A histidine sits midway along a helix of the target, 30S ribosomal protein S30 from Chitinophagaceae, at the heart of a site formed by that helix and neighbouring strands. The binder is a nanobody, and both chains are numbered sequentially, with no antibody scheme. Every structure here is a model, and every effect is computed from its interface rather than measured.

The target sequence: MNVERNYGGMKLDIQTTEVKTNDYLEQKIHNLIKKLQIFRPDISWMDIYLKSNDDAARPRTVVVRLGIPGGDFHATDTGERWKMILKNVEKRLIRQIEKKRTLLLKMAS

The starting nanobody: DVQLVESGGGLVQPGGSLRLSCAASGRTFSSLAMGWFRQAPGKAREFVVAISSGGVIYDAVSLEGRFTISRDNAKNTVYLQINSLRPEDTAVYYCASASIGFLLGLLFAEEYDYWGQGTLVTVSS

Backbone model:
């Protein structure tokens, strides 16, 4: 059970399993949050989960879930480097949100 | 234990600048992360900016880079430079310190161990 914390009017929860944190990783995660907030200022909550895996070929996983008015979204990526995984998750979330917006606009017409 | 005392608040005109200071006393200032938070009347306390013990800066995107943190370890002091002041920046500004903790813990008020009394910044309308 995780306790959500307020961050600029957004409920933010960040968790790790067997991940050694450092300033580089923290900056990358913080940059992800900021980019998503710029893209959608109306995000009301975000969950970020980072995990180290026992798979040497793909040792790292990131899961991000977020909520905005009209829907919840999530993306997962597993790979070798935190930087690329975080970038892929960001791109996937943006594409999902844009796709749903486009679909909703077409249905309203 | 760490004791923190903010100073430098006051009444300023919109578009002006102000520098707040936070003097720390106690042990091991250079090993602490330092943060600034603010609380406007009737609102929850809000993250402004933080600096890790290693010198890495975290800021809130909503503040558009107008808030700059710096530290002077020789004086055991952290500073907040506030530029392009707006009426919505009116708040009590708090300095806080934390030891190394959870991932991105510096973004959250609950993760700071010691707090100053606050200094009021009022931006006239």
């Amino acid at each position: 059970m995780n306790v959500e914390r307020n961050y600029g009017g957004m409920k933010l929860d960040i968790q790790t399993t067997e991940v050694k944190t450092n300033d580089y990783l923290e900056q990358k995660i913080h940059n992800l949050i900021k980019k998503l907030q710029i893209f959608r200022p109306d995000i009301s909550w975000m969950d970020i989960y980072l995990k180290s895996n026992d798979d040497a070929a793909r040792p790292r996983t990131v899961v991000v879930r977020l909520g905005i008015p009209g829907g919840d979204f999530h993306a997962t990526d597993t790979g070798e480097r935190w930087k690329m995984i975080l970038k892929n998750v960001e791109k996937r979330l943006i594409r999902q949100i844009e796709k749903k917006r486009t679909l909703l606009l077409k249905m309203a017409s | 234990d760490v004791q923190l005392v903010e100073s430098g608040g006051g009444l300023v005109q919109p578009g002006g600048s102000l520098r707040l200071s936070c003097a720390a006393s106690g042990r091991t200032f250079s090993s602490l992360a330092m943060g600034w938070f603010r609380q406007a009347p009737g609102k929850a306390r809000e993250f402004v900016v933080a600096i890790s013990s290693g010198g890495v800066i975290y800021d809130a995107v909503s503040l558009e880079g107008r808030f700059t943190i710096s530290r002077d370890n020789a004086k055991n002091t952290v500073y907040l430079q506030i530029n392009s002041l707006r009426p919505e920046d009116t708040a009590v500004y708090y300095c806080a310190s934390a030891s190394i903790g959870f991932l991105l813990g510096l973004l959250f008020a609950e993760e700071y161990d010691y707090w100053g009394q606050g200094t009021l910044v009022t931006v006239s309308s």

That histidine is the target's His30, and the binder's Tyr58, Leu104 and Leu107 all rest against it. From CDR3, Leu103 and Leu104 cover the target's Ile14, Glu26 and Ile29, while Phe108 lies on the target's Arg5, Tyr7 and Leu12. Salt bridges join the binder's Asp59 and Glu111 to the target's Lys34 and Arg5, respectively. All mutations are in the binder, and each variant is compared with the reference, the best design so far.

Is mutating serine 53 to proline, isoleucine 100 to valine and glycine 105 to asparagine likely to harm binding?

Result: No, it is predicted to be about neutral, and the reference stays. Positions 53 and 100 make no steady contact before or after, and Asn105 only grazes the target's Val3. The binder's Phe102 settles against the target's Thr21 and Glu26 as Leu103 leaves Ile14 and Thr21, perhaps an even trade.

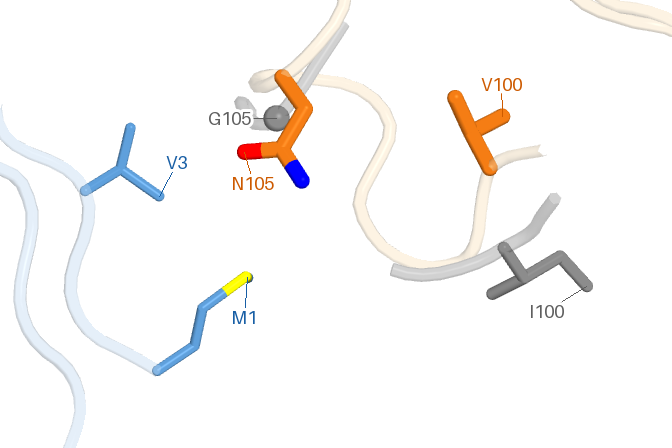
Glycine 105 to asparagine and isoleucine 100 to valine, old side chains gray and new ones orange, with the target's Met1 and Val3 in blue. Throughout, dashed lines are the polar contacts of just the one model drawn; some don't hold up in repeat predictions, and the text doesn't count them.

Would leucine 104 to glutamine and phenylalanine 108 to glutamine strengthen the binder's grip?

Result: No, the predicted grip is far weaker, and the binder cannot be placed reliably. Leu104 covers the target's Ile14 and Ile29 in the reference, and Phe108 covers Tyr7 and Leu12. Polar amides probably suit these greasy surfaces poorly, since burying them costs hydrogen bonds to water.

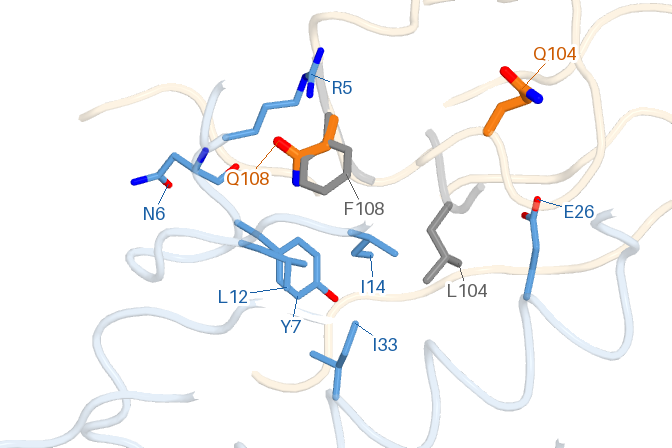
Leucine 104 and phenylalanine 108 to glutamine, overlaid on the reference pose, with the target's Tyr7, Leu12, Ile14 and Glu26.

Would aspartate 59 to alanine and phenylalanine 102 to tryptophan make the binder better?

Result: Probably not; it looks far worse, and no trustworthy complex emerges. Alanine cannot keep the salt bridge from Asp59 to the target's Lys34, while tryptophan adds bulk where Phe102 only brushes the target's Glu26. The lost charge pair is a plausible cause, though it is not isolated.

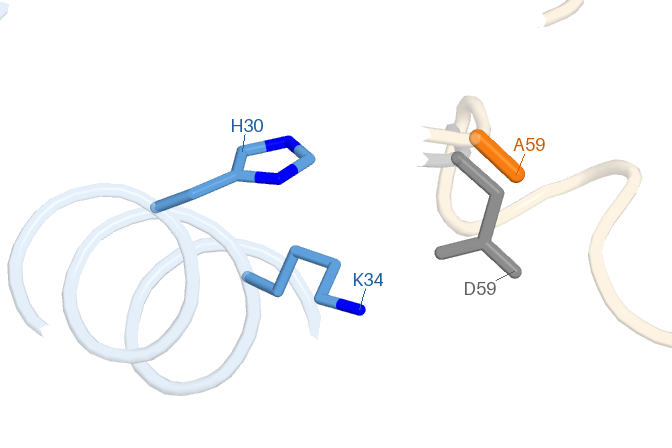
Aspartate 59 to alanine, with the target's His30 and Lys34.

How would you describe the impact on binding of leucine 103 to asparagine and leucine 107 to methionine?

Result: Negative, most likely, and the modelled pose is uncertain. In the reference, Leu103 lies against the target's Ile14, Thr21, Glu26 and Ile29, and Leu107 against Tyr7 and His30. A polar amide at one position or a more flexible chain at the other could loosen that packing.

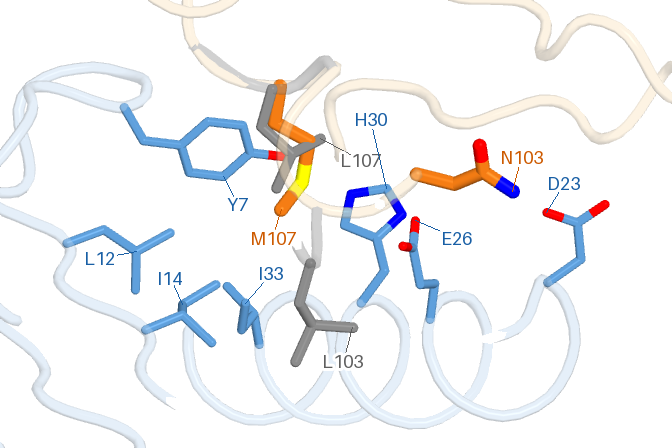
Leucine 103 to asparagine and leucine 107 to methionine, overlaid on the reference pose, with the target's Tyr7, Ile14, Glu26 and His30.

In your opinion, do valine 56 to serine and glycine 101 to glutamine push affinity up or down?

Result: Up, by prediction, and this variant becomes the reference. Val56 presses a nonpolar side chain against the target's polar Asp23 and Gln27, whereas Ser56 hydrogen bonds to Asp23, plausibly a better match. Gln101, replacing a glycine without steady contact, just reaches the target's Glu26. Nearby, the binder's Ile57 gains a backbone hydrogen bond to Gln27 and its Phe102 leans on Glu26, while Leu103 releases the target's Ile14 and Thr21. Neither mutation can claim the gain alone.

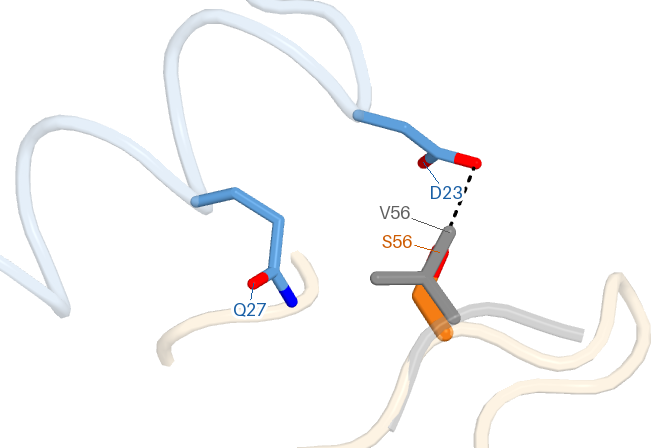
Valine 56 to serine, with the target's Asp23 and Gln27.

Are alanine 33 to asparagine, leucine 103 to serine and glycine 105 to serine likely to be harmful?

Result: No, the computed effect is roughly neutral, and the reference is kept. Position 33 stays out of contact, and Ser105 only skims the target's Val3. Position 103 holds the target's Glu26 through a backbone hydrogen bond that serine preserves, which may explain why leucine is dispensable here.

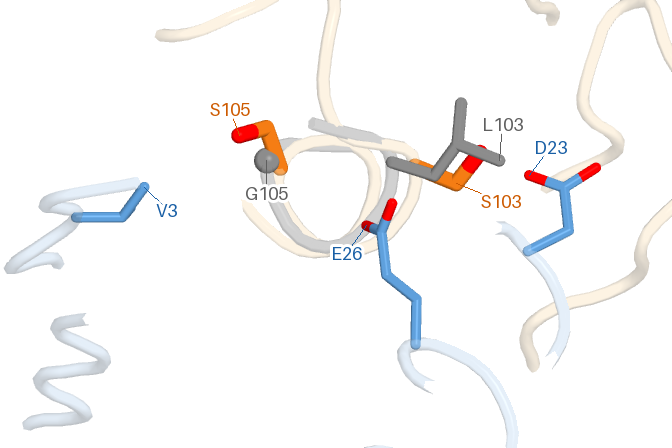
Leucine 103 and glycine 105 to serine, with the target's Val3, Asp23 and Glu26.

Would serine 53 to proline and glycine 105 to asparagine tighten the hold of this reference?

Result: Yes, predicted binding strengthens, and both mutations are carried forward. Where glycine has no steady partner, Asn105 hydrogen bonds to the target's Arg5, and an amide oxygen is a natural acceptor for arginine. Position 53 remains off the interface, although proline might stiffen CDR2. The same pair looks neutral in the starting design alongside valine at 100, so its value seems to depend on the surrounding sequence.

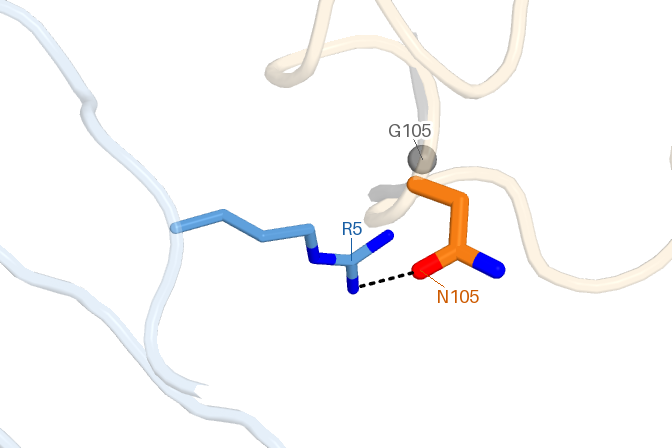
Glycine 105 to asparagine, with the target's Arg5.

Would aspartate 59 to serine and leucine 104 to asparagine improve the binder?

Result: Probably not; it looks much worse, with no dependable placement on the target. In the reference, Asp59 pairs with the target's Lys34 and makes backbone hydrogen bonds with Tyr7 and His30, while Leu104 nestles among the target's Ile14, Glu26, Ile29 and His30. A charge and a hydrophobic anchor go together, and either loss could be responsible.

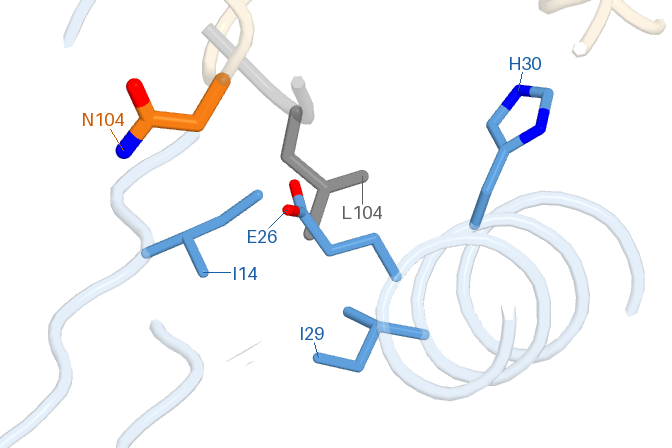
Leucine 104 to asparagine, overlaid on the reference pose, with the target's Ile14, Glu26, Ile29 and His30.

What impact would you expect from leucine 103 to histidine, asparagine 105 to serine and phenylalanine 108 to tyrosine?

Result: Negative, according to the model. His103 keeps the backbone bond to the target's Glu26 and adds a hydrogen bond to Asp23, but Ser105 loses the bond to the target's Arg5. At 108, the ring stays on Arg5 yet trades the target's Leu12 for Asn6. These losses appear to outweigh the new bond.

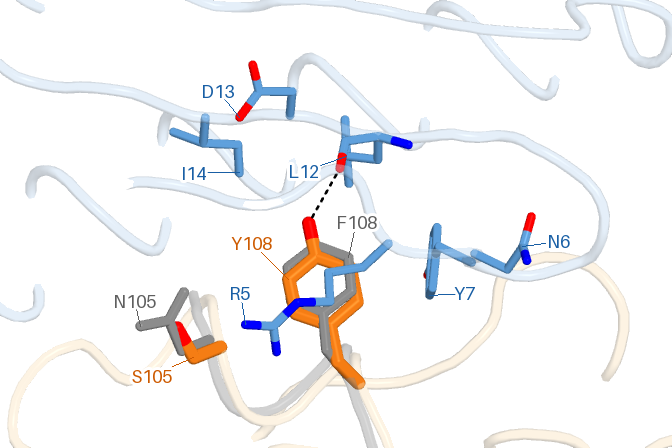
Phenylalanine 108 to tyrosine and asparagine 105 to serine, with the target's Arg5, Asn6, Tyr7 and Leu12.

Which way do you think isoleucine 100 to valine, alanine 109 to glutamate and glutamate 111 to alanine move affinity?

Result: Up, in the prediction, and all three join the reference. Ala111 gives up the salt bridge to the target's Arg5, and positions 100 and 109 have no steady contact in either form. Meanwhile the binder's Phe108 spreads onto the target's Asn6 and Tyr7. The benefit may therefore be indirect, through how CDR3 sits, and this particular salt bridge seems expendable.

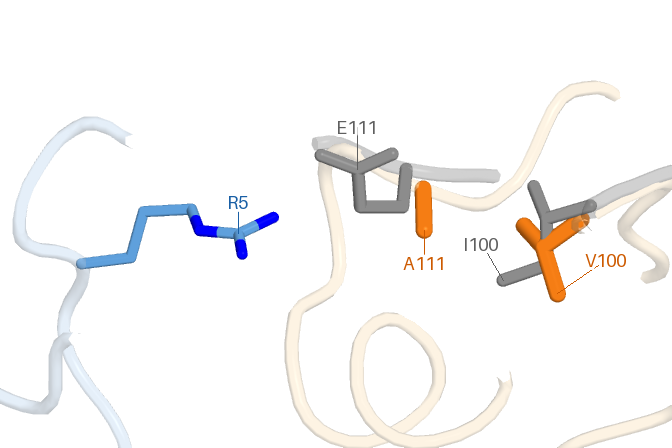
Glutamate 111 to alanine and isoleucine 100 to valine, with the target's Arg5.

Are serine 52 to arginine and isoleucine 57 to leucine likely to hurt binding?

Result: Yes, they are predicted to be very harmful, leaving the pose in doubt. Ser52 has no steady contact, and Ile57 binds the target's Gln27 through backbone, which leucine could also do. The contacts do not explain this outcome, though a bulky arginine might disturb CDR2.

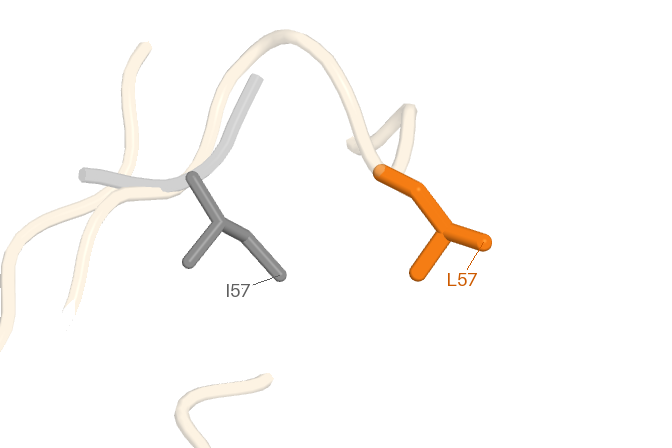
Isoleucine 57 to leucine, overlaid on the reference pose, with no target residue near enough to draw.

Would aspartate 59 to glycine and leucine 103 to glycine strengthen the grip?

Result: No, the modelled grip weakens greatly. Gly59 only brushes the target's Tyr7, His30 and Lys34, without the aspartate's salt bridge or hydrogen bonds. Gly103 keeps its backbone bond to the target's Glu26 but loses the packing there, and the binder's Phe102 comes off the target's Ile14. The glycines may also make both loops floppier.

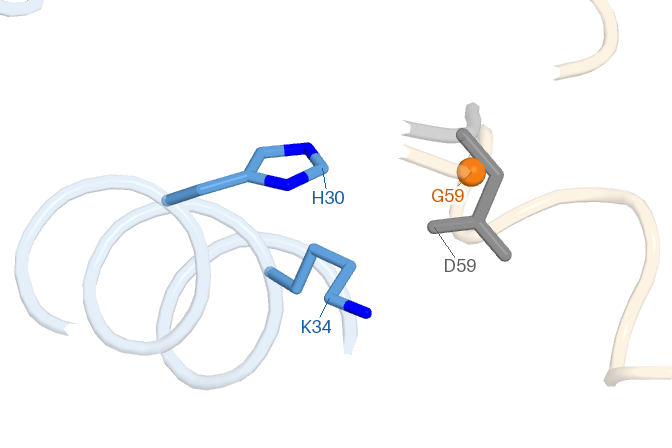
Aspartate 59 to glycine, with the target's His30 and Lys34.

Would aspartate 59 to threonine and glutamate 110 to glutamine make a better binder?

Result: Probably not; it looks worse. Thr59 keeps only faint contact with the target's Tyr7, His30 and Lys34, while position 110 grazes the target's Arg5 either way. The binder's Glu64 takes up a salt bridge with Lys34, yet the design still falls behind, suggesting that Asp59 supplies a precise fit as well as a charge.

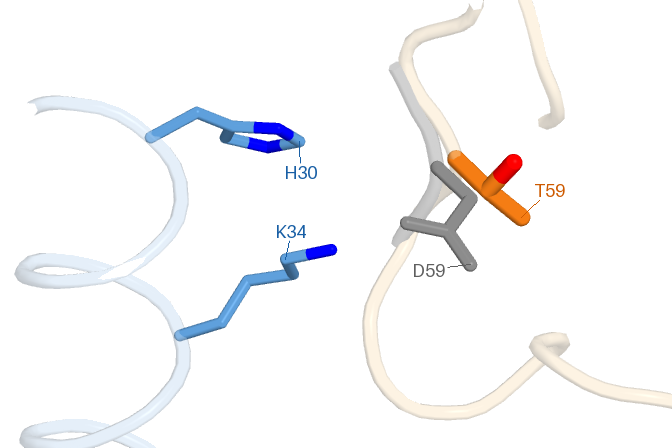
Aspartate 59 to threonine, with the target's His30 and Lys34.

How would you judge the impact of phenylalanine 102 to arginine and phenylalanine 108 to tryptophan?

Result: Strongly negative, the model suggests. In the reference, Phe102 covers the target's Ile14, Thr21 and Glu26, but Arg102 scarcely reaches Glu26. Trp108 keeps the target's Arg5 and Leu12 and bonds to the backbone of Asn6, but leaves Tyr7. The binder's Phe47, Leu103 and Asn105 also lose contacts. New hydrogen bonds from its Ser52 and Tyr58 to the target's Asp23 apparently cannot repay the lost packing.

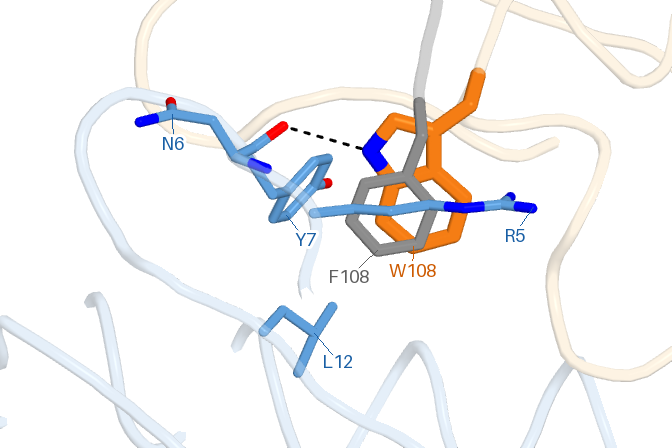
Phenylalanine 108 to tryptophan, with the target's Arg5, Asn6, Tyr7 and Leu12.

Would you say serine 52 to arginine, leucine 107 to isoleucine and glutamate 110 to aspartate push affinity up or down?

Result: Far down, as computed, with no convincing pose. Isoleucine branches closer to the backbone and may fit the target's Tyr7 and His30 less well than Leu107. Glu110 hardly meets the target, and Ser52 has no steady contact. Both variants carrying Arg52 fare badly, which casts suspicion on it without isolating it.

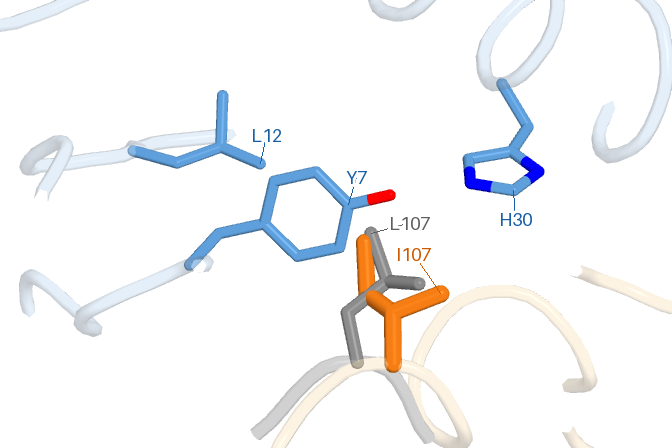
Leucine 107 to isoleucine, with the target's Tyr7, Leu12 and His30.

Are leucine 103 to glycine, leucine 104 to arginine and asparagine 105 to serine likely to damage binding?

Result: Yes, severe harm is predicted, and the binder shifts position. Arg104 keeps none of the leucine's contacts, probably because a charge is unwelcome against the target's Ile14 and Ile29. Gly103 now bonds to the target's Thr21 instead of Glu26, and Ser105 to Glu26 instead of Arg5. CDR2 gains contacts with the target's Asp23 and Gln27, but the binder's Phe102 and Phe108 both lose packing.

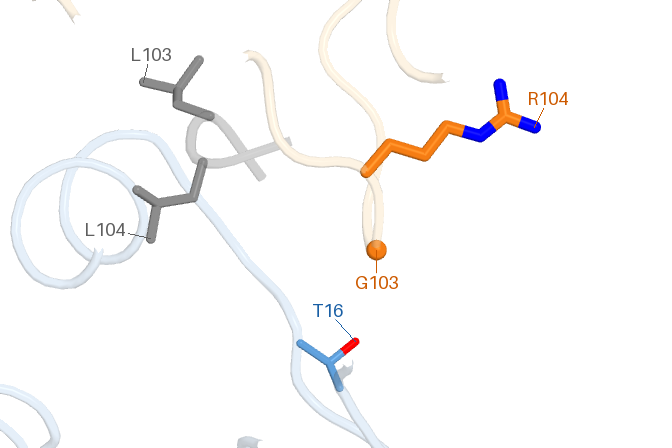
Leucine 104 to arginine and leucine 103 to glycine, with the reference overlaid on the variant's pose beside the target's Thr16.

Would isoleucine 57 to serine, phenylalanine 102 to glycine and phenylalanine 108 to tryptophan improve the design?

Result: Probably not; it looks far worse, and its placement is unreliable. Glycine removes the ring that covers the target's Ile14, Thr21 and Glu26, and tryptophan may be too large for the surface around the target's Tyr7. Serine could in principle keep the backbone bond to the target's Gln27, so its share is unclear.

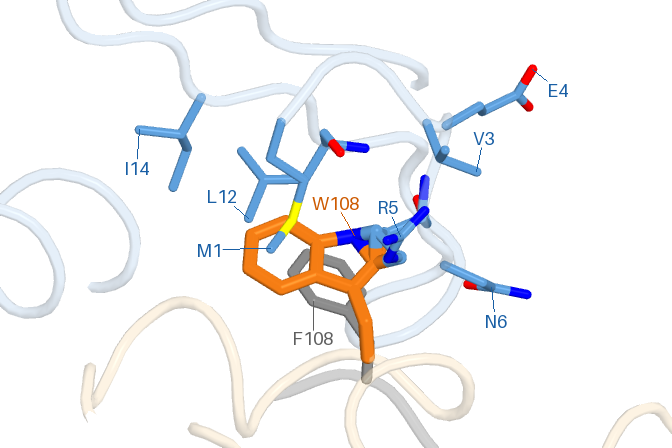
Phenylalanine 108 to tryptophan, with target residues including Arg5, Asn6, Leu12 and Ile14.

The best design overall carries Pro53, Ser56, Val100, Gln101, Asn105, Glu109 and Ala111. Its interface is confidently modelled, and it is predicted to bind far better than the starting nanobody.

Its sequence: DVQLVESGGGLVQPGGSLRLSCAASGRTFSSLAMGWFRQAPGKAREFVVAISPGGSIYDAVSLEGRFTISRDNAKNTVYLQINSLRPEDTAVYYCASASVQFLLNLLFEEAYDYWGQGTLVTVSS

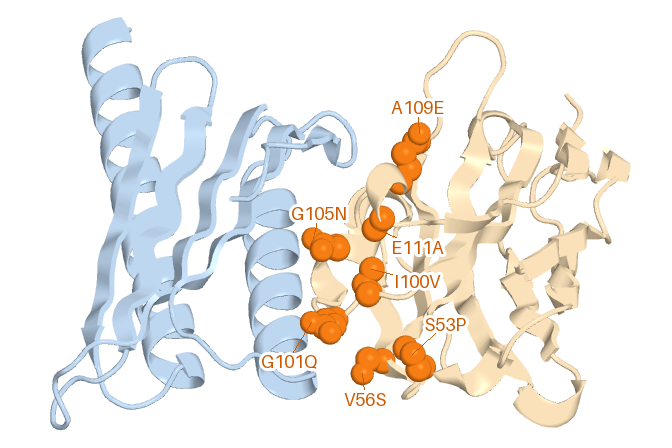
The whole final complex, target pale blue and binder pale orange, with side chains that differ from the start as orange spheres.

What, then, does this target want? The predictions favor a hydrophobic CDR3 face: phenylalanine at 102 and leucine at 104 over the target's Ile14 and Glu26, leucine at 107 against its Tyr7 and His30, and phenylalanine at 108 on the strands from its Arg5 to Leu12. The binder's framework extends that face, with Phe47 on the target's Tyr7 and Val61 on its Lys34, Gln37 and Ile38.

Around this core, they favor well placed polar groups: aspartate at 59 for the target's Lys34, asparagine at 105 for its Arg5, and Tyr58 and the backbone of Ile57 for its Gln27, with a small polar residue at 56 beside them. Binder position 103 seems to work mainly through its backbone, and 111 need not be acidic. Although the mutations come in groups, the predictions consistently disfavor variants that replace Asp59 or Leu107, put a polar or charged residue at 104, exchange the phenylalanine at 102 or 108, or bring arginine to 52.